# Side chains at a nanobody interface with an aldehyde-activating protein

A loop tryptophan is the most distinctive residue of this site on the target, an aldehyde-activating protein from Pasteurellaceae. The site also offers cysteines, tyrosines, glutamates and a hydrophobic stretch at the C-terminus. The binder is a 121-residue nanobody (VHH), whose binding loops are called CDR1, CDR2 and CDR3. All structures and binding outcomes here are computed predictions, and none comes from an experiment.

Target sequence: MKGKCLCGLVSISIPENKNVHACHCGNCVRWSGSPLFSLSYQQKLDISGEDFIQCYQSSEWAERAFCKKCGTHLYYHLLGTNNYELSAGLFCSENEFTLEQEIYIDSKPSFYYLGNNVPKLTEKEFLKTLGLI

Starting nanobody: QVQLVESGGGVVQPGRSLRLSCAASGFTYYVYREGWYRQAPGKQRELVASINNPKNTINYADSVKGRFTISRDNSKNTMYLQMNSLKPEDTAVYYCAKQVVAIFQSVYWLWGQGTQVTVSS

Folding the sequences together gives this model.
């Protein structure tokens, strides 16, 4: 499936993936203006228009990428790895997405609530699913 | 569950060497920082040496520079601390630690149980 930024200068191709998760953490909300709806991807990205990608190192371990012409948010990237969280909105022509879960529900701003009936994980619960605790 | 296990501690005379090992078991997610910390009785835990990913930047406490060397063997999932020219002030419990990043927000420290190093004549 192929996703693109608003102006079309950047496009990203991935194998079909319909499983979306929502992140409510403070950095995702500040960056996106909303919860970040993302698709997990663990391989090298197939990108067209790389020259139009601007990255911002948002923490010591991660960067967030956007199109430098139109500002469309592209992905979160764990530095030094092939671990990406792609903005689900890049693939807005894909109508078969499923919200799988919400993470960091304990950090969610109080002014909104998602109506989907899916697991809503606190930080501790999420770390537990990863085997860290 | 991920566990860190230190080994190689002991009692040695000043001027001698020890090599500490830290074996990780279980699944290891993205590790941003890994290293050795020490705590002497009545003192705060302090950094000894660390490796910071992804650039593999190595940092040492001033008190150990030139004497201690941190390294790792990713094929064995093991980190090492070579401690040369040991001094009585190096006496402490030595802990290995890994700073693990879960995506977006979470940073979590994993600690070993510690291994005692005693430098005395």
């Amino acid at each position: 499936m192929k996703g693109k930024c608003l102006c079309g200068l950047v496009s990203i191709s991935i194998p079909e993936n319909k499983n979306v998760h929502a992140c409510h953490c403070g950095n995702c909300v500040r960056w996106s203006g909303s919860p970040l709806f993302s698709l997990s991807y663990q391989q090298k990205l197939d990108i067209s228009g790389e020259d139009f990608i601007q990255c911002y190192q948002s923490s010591e371990w991660a960067e967030r990428a956007f199109c430098k012409k139109c500002g469309t948010h592209l992905y979160y990237h764990l530095l030094g790895t092939n671990n990406y969280e792609l903005s689900a909105g890049l693939f807005c022509s894909e109508n078969e997405f499923t919200l799988e879960q919400e993470i960091y529900i304990d950090s969610k701003p109080s002014f909104y609530y998602l109506g989907n009936n899916v697991p809503k994980l606190t930080e501790k619960e999420f770390l537990k699913t990863l085997g860290l605790i | 569950q991920v566990q860190l296990v230190e080994s190689g501690g002991g009692v040695v005379q000043p001027g001698r060497s020890l090599r500490l090992s830290c074996a990780a078991s279980g699944f290891t997610y993205y590790v941003y920082r890994e290293g050795w910390y020490r705590q002497a009785p009545g003192k705060q835990r302090e950094l000894v040496a660390s490796i910071n990913n992804p650039k593999n930047t190595i940092n040492y406490a001033d008190s150990v520079k030139g004497r201690f060397t941190i390294s790792r063997d990713n094929s064995k999932n093991t980190m090492y601390l070579q401690m040369n020219s040991l001094k009585p002030e190096d006496t402490a419990v030595y802990y290995c630690a890994k700073q693990v990043v879960a995506i977006f927000q979470s940073v979590y420290w994993l600690w070993g149980q510690g291994t005692q190093v005693t430098v005395s004549s």

Residues are numbered sequentially along each chain, not by an antibody scheme. Each variant is made from the best design so far and compared with it.

## 1. Gln105Asp

Say we put Gln105Asp into the binder: gain, loss or no real change? No real change in predicted binding. In CDR3, the glutamine lies against target Cys25 and Tyr104 and hydrogen-bonds to target Ser107. The shorter, negative aspartate instead forms a hydrogen bond with target Asn27 and a salt bridge with target Arg64. Binder Tyr30 and Ser106 lose hydrogen bonds, which may offset the new pairings. The starting design stays.

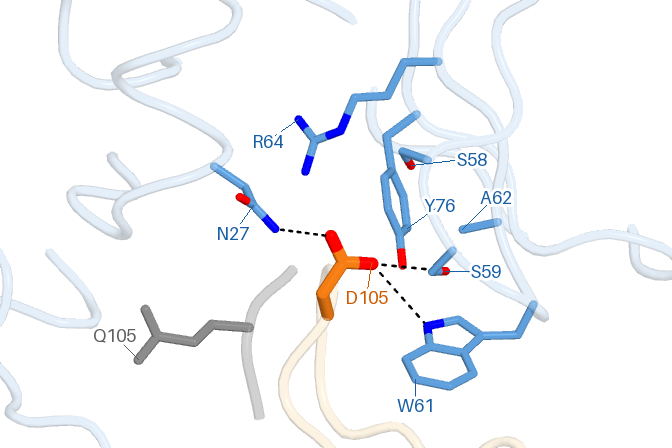
Gln105Asp, with the old side chain in gray, the new one in orange and target residues, including Asn27 and Arg64, in blue. Throughout, dashed lines are the polar contacts of just the one model drawn; the text goes by what most predictions agree on, which may be fewer bonds.

## 2. Tyr32Leu

Does the Tyr32Leu variant outperform the best design so far? No, its predicted binding is on par. This CDR1 tyrosine rests against target Glu60 and Trp61 and hydrogen-bonds to the glutamate. Leucine keeps the packing without the bond, suggesting that the bond adds little. Tyrosine is retained.

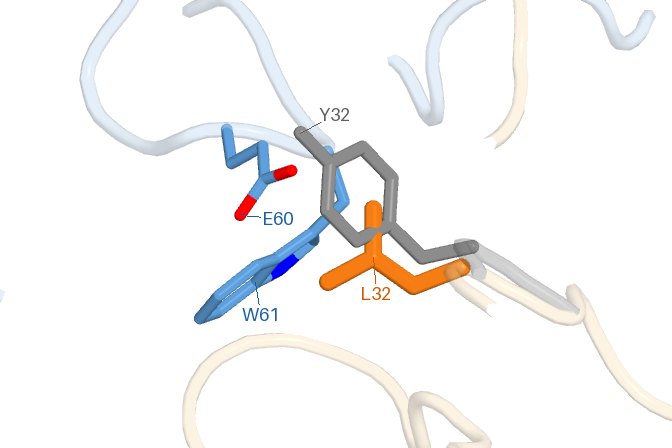
Tyr32Leu beside target Glu60 and Trp61.

## 3. Gln105Trp

Would Gln105Trp be a step backward? Yes, predicted binding worsens. Glutamine contacts target Cys25, Tyr104 and Ser107, but the tryptophan cannot be placed reliably, so its contacts offer no explanation. The large ring may be hard to accommodate here. The mutation is dropped.

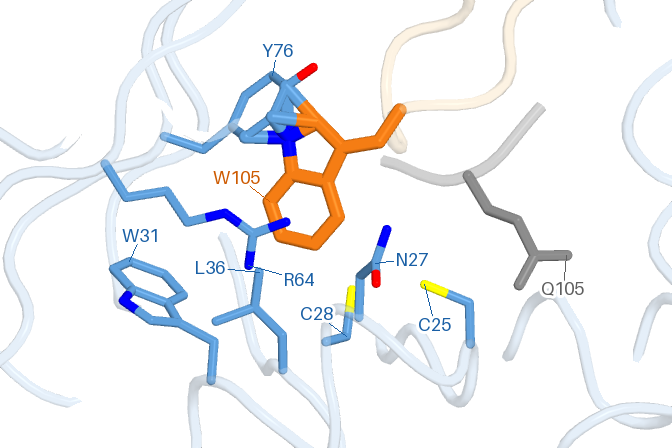
Gln105Trp with target Cys25, Trp31, Arg64 and Tyr76.

## 4. Tyr108Ile

Does Tyr108Ile make a better or a worse binder? A better one, by prediction. The CDR3 tyrosine leans on target Ile133, while isoleucine only grazes target Leu127, Leu132 and Ile133. A compact aliphatic side chain may suit this hydrophobic stretch, though such light contacts do not clearly explain the gain. Tyr108Ile is carried forward.

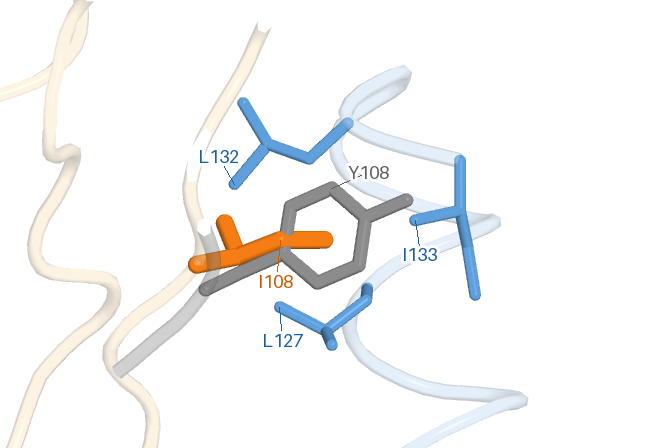
Tyr108Ile near target Leu127, Leu132 and Ile133.

## 5. Val101Ser

What is the verdict on Val101Ser? Strongly detrimental to predicted binding. Valine in CDR3 sits against target Trp61, whereas serine leaves that ring and just brushes target Leu78. Binder Tyr30 shifts from target Leu78 to Gly80, and binder Pro54 loses contact with target Leu79. Removing nonpolar cover from the tryptophan is a likely cost. Valine stays.

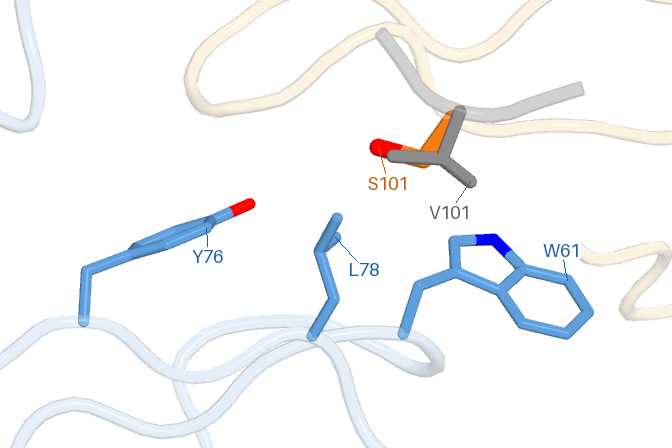
Val101Ser with target Trp61, Tyr76 and Leu78.

## 6. Ala102Thr

True or false: with Ala102Thr, the nanobody binds less well than the best design so far? True, according to the prediction. The backbone of this CDR3 alanine hydrogen-bonds to target Tyr104. Threonine gives up that bond and touches target Leu130. Binder Gln105 also loses its bond to target Ser107, and binder Tyr30 its contact with target Leu78. The branched side chain may nudge the loop out of position. Alanine is kept.

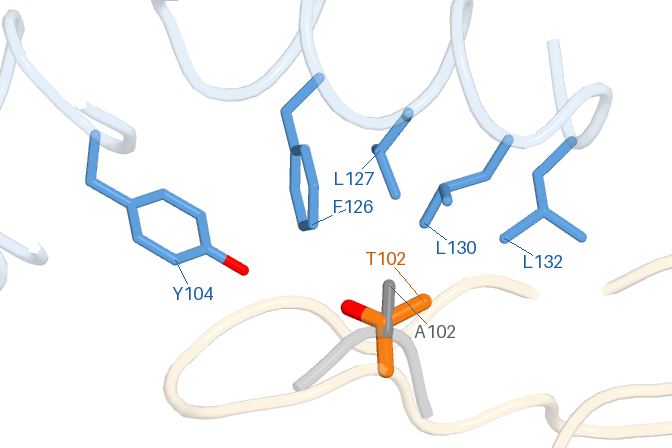
Ala102Thr with target Tyr104, Phe126 and Leu130.

## 7. Gln105Met

Suppose we introduce Gln105Met: does binding gain, lose or hold steady? A large loss is predicted. Methionine preserves glutamine's packing against target Cys25 and Tyr104, but not its hydrogen bond to target Ser107. Because the side chains are similar in size, the result points to a need for a polar tip. The variant is set aside.

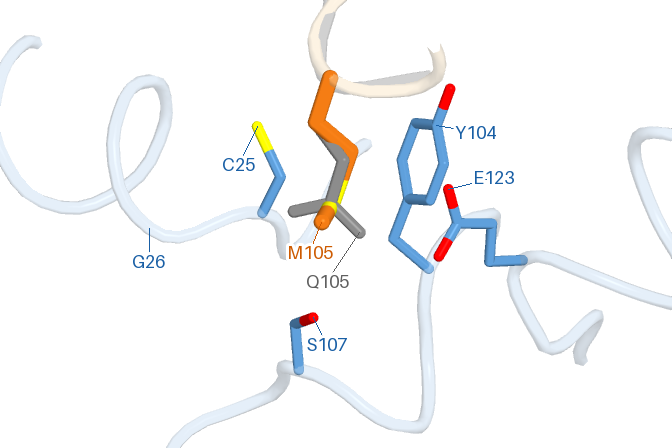
Gln105Met beside target Cys25, Tyr104 and Ser107.

## 8. Ser106Lys

Is it fair to say that Ser106Lys outperforms the best design so far? No, it is predicted to bind far worse. This CDR3 serine hydrogen-bonds to target Tyr104 and Glu123 and nestles against both and against Leu127. Lysine has no dependable modelled position. Its charge could in principle pair with the glutamate, but the space probably suits only a small residue. Serine stays.

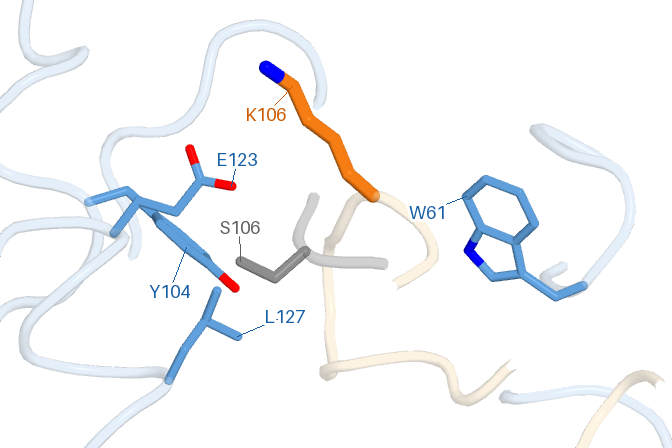
Ser106Lys with target Tyr104, Glu123 and Leu127.

## 9. Ser106Arg

Would Ser106Arg set this binder back? Yes, predicted binding worsens sharply. The arginine's placement is uncertain, so it is unclear what, if anything, replaces serine's contacts with target Tyr104, Glu123 and Leu127. Crowding is again plausible, although lysine and arginine are both long and positive, so size and charge cannot be separated. Serine is retained.

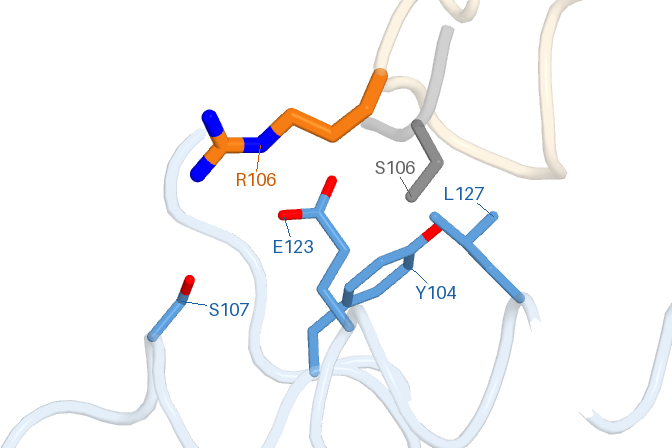
Ser106Arg with target Tyr104, Ser107, Glu123 and Leu127.

## 10. Tyr32Phe

Is the binder better or worse with Tyr32Phe? Neither, as its predicted binding stays comparable. In the best design so far, the tyrosine contacts target Glu60 and Trp61 without a hydrogen bond, and phenylalanine does the same. As with leucine, nonpolar bulk appears sufficient. The mutation is not adopted.

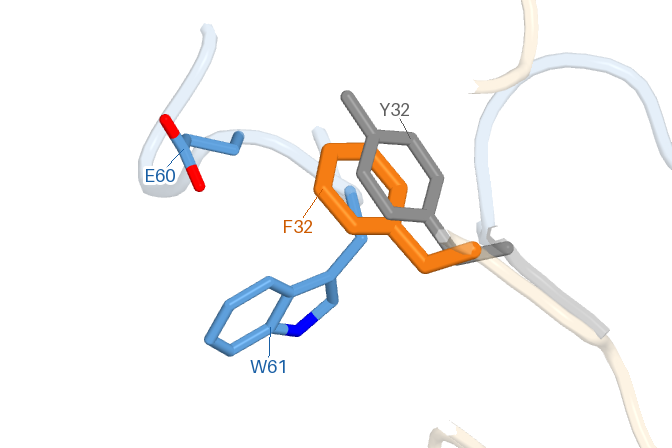
Tyr32Phe beside target Glu60 and Trp61.

## 11. Pro54Leu

What is the verdict on Pro54Leu? Beneficial for predicted binding. The CDR2 proline touches target Leu79 and Gly80, while leucine touches only Leu79. Binder Tyr32 leaves target Glu60 and takes over from binder Tyr30 in hydrogen-bonding to the backbone of target Leu79. Tyr30 moves from target Leu78 to Gly80, and binder Ile103 gains contact with target Tyr76. The benefit may come from this rearrangement, perhaps allowed by removing proline's rigid ring. Pro54Leu is carried forward alongside Tyr108Ile.

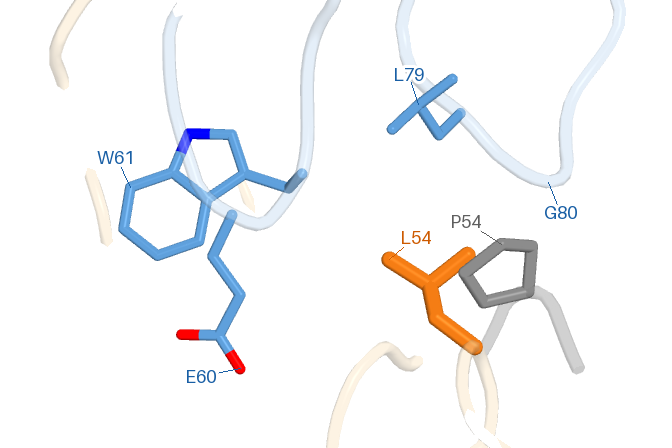
Pro54Leu with target Glu60, Trp61, Leu79 and Gly80.

## 12. Phe104Ile

True or false: Phe104Ile weakens binding relative to the best design so far? True, weaker binding is predicted. The CDR3 phenylalanine occupies a pocket formed by target Cys23, Cys28, Leu36, Tyr76, Glu85, Ile103 and Tyr104. Isoleucine keeps the backbone hydrogen bond to target Tyr76 but reaches only that residue and the cysteines. Binder Ile103 also loses contact with Tyr76. The smaller side chain probably leaves the pocket underfilled, and phenylalanine stays.

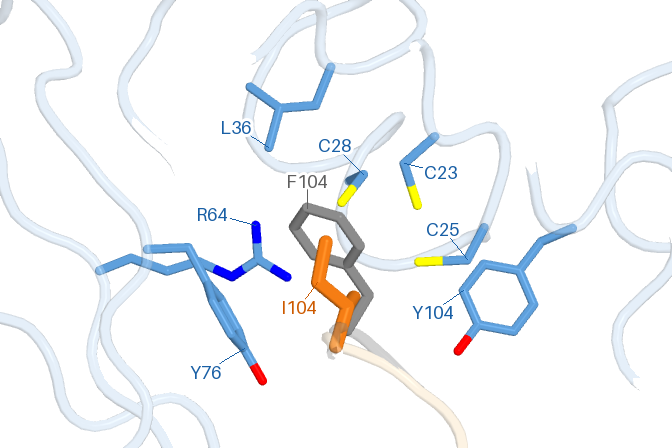
Phe104Ile among target Cys23, Cys28, Leu36, Tyr76 and Tyr104.

## 13. Val107Ser

Say we build in Val107Ser: gain, loss or no real change? A loss in predicted binding. Both side chains touch target Trp61 from CDR3, but serine offers the ring less nonpolar surface, which may explain the result. Binder Tyr30 and Tyr32 partly revert to their earlier contacts, and binder Ser106 loses touch with target Leu127. A new backbone hydrogen bond between binder Val2 and target Gly131 apparently does not compensate. Valine is kept.

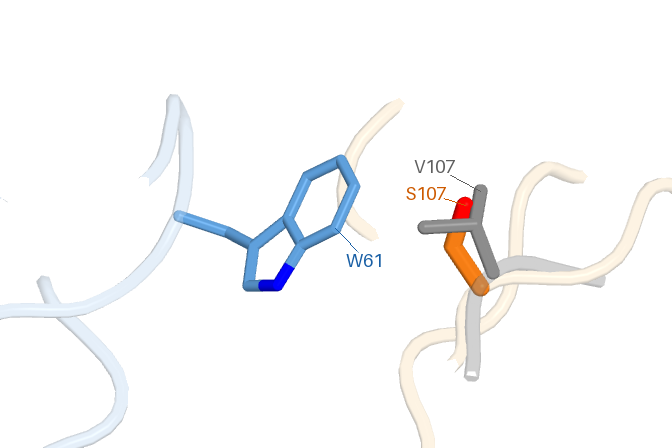
Val107Ser beside target Trp61.

## 14. Gln105Asp

With Tyr108Ile + Pro54Leu in place, does Gln105Asp outperform the best design so far? Yes, it is predicted to bind better. Glutamine's contacts with target Cys25, Tyr104 and Ser107 give way to hydrogen bonds with target Ser59 and Tyr76, a backbone bond to Tyr76 and packing against target Trp61. Binder Ser106 trades its hydrogen bond to target Tyr104 for packing and loses contact with target Leu127.

In variant 1, the same mutation finds different partners and is neutral, so its value seems to depend on the rest of the binder. Here it is carried forward.

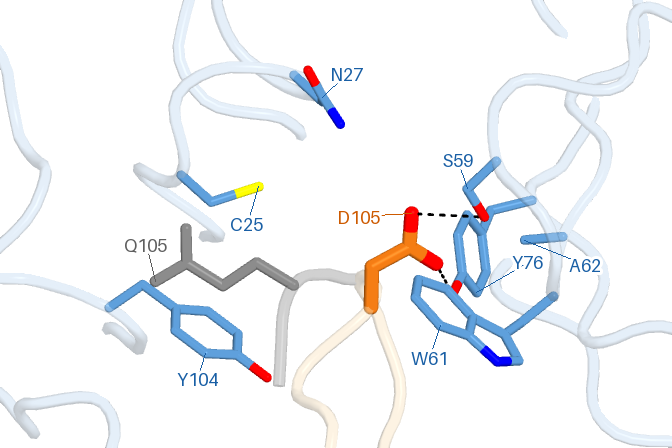
Gln105Asp with target Cys25, Ser59, Trp61 and Tyr76.

## 15. Ile108Val

Does Ile108Val give a better or a worse binder? Neither, since predicted binding is comparable. Isoleucine now rests on target Leu127, and valine touches both Leu127 and Leu132, while binder Gln99 loses a hydrogen bond to target Trp61. Either branched aliphatic residue appears to suit this surface. Isoleucine stays.

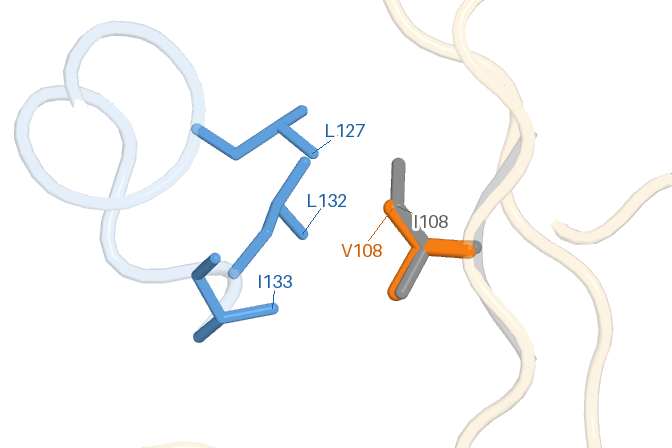
Ile108Val near target Leu127, Leu132 and Ile133.

## 16. Asp105Ser

What is the verdict on Asp105Ser? Detrimental to predicted binding. Aspartate's hydrogen bonds to target Ser59 and Tyr76 and its contact with Trp61 disappear, leaving serine against target Cys25. Polarity alone seems insufficient, perhaps because serine lacks the reach or charge to engage those partners. Aspartate is retained.

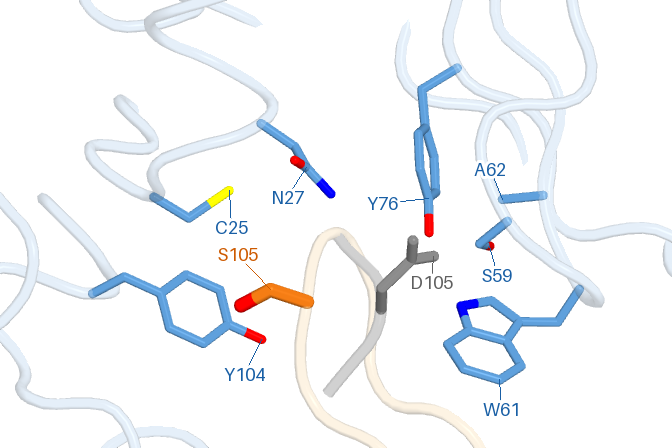
Asp105Ser with target Cys25, Ser59, Trp61 and Tyr76.

## The best design overall

The top design carries Pro54Leu + Gln105Asp + Tyr108Ile. It ranks far above the starting nanobody in predicted binding, and its interface is modelled with confidence.

Final sequence: QVQLVESGGGVVQPGRSLRLSCAASGFTYYVYREGWYRQAPGKQRELVASINNLKNTINYADSVKGRFTISRDNSKNTMYLQMNSLKPEDTAVYYCAKQVVAIFDSVIWLWGQGTQVTVSS

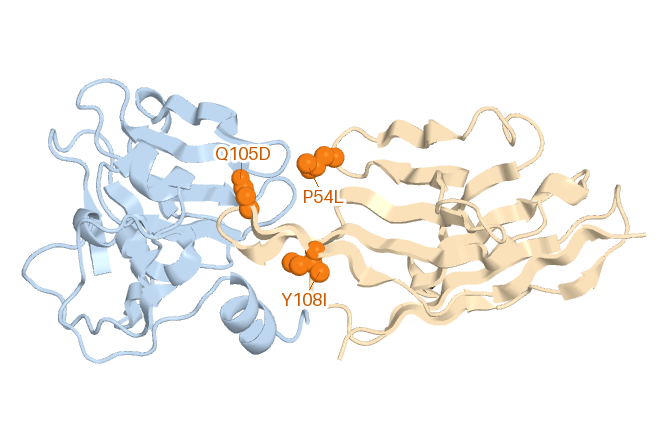
The whole final complex, with the target in pale blue, the binder in pale orange and the side chains that differ from the start as orange spheres.

## What this target wants from a binder

The predictions favor an interface carried mainly by CDR3. Binder position 104 does better with an aromatic ring filling the pocket at target Cys23, Cys28 and Tyr76. Binder positions 101 and 107 favor nonpolar valine against target Trp61. Small residues suit binder positions 102 and 106, with alanine at the first and a serine that hydrogen-bonds to target Glu123 at the second.

Binder position 105 favors a polar group that reaches hydrogen-bond partners, with aspartate preferred once Leu54 and Ile108 are present. At position 108, isoleucine beats tyrosine and valine matches isoleucine. Outside CDR3, leucine is preferred to proline at position 54, while position 32 accepts tyrosine, phenylalanine or leucine, at least alongside Pro54. The final model also shows a salt bridge from binder Arg33 to target Glu60, and binder Ile103 against target Glu85 and Phe126, though no variant tests either residue.

The predictions argue against serine at binder positions 101, 105 or 107, threonine at 102, isoleucine in place of the ring at 104, large nonpolar residues at 105, and long, positively charged side chains at 106.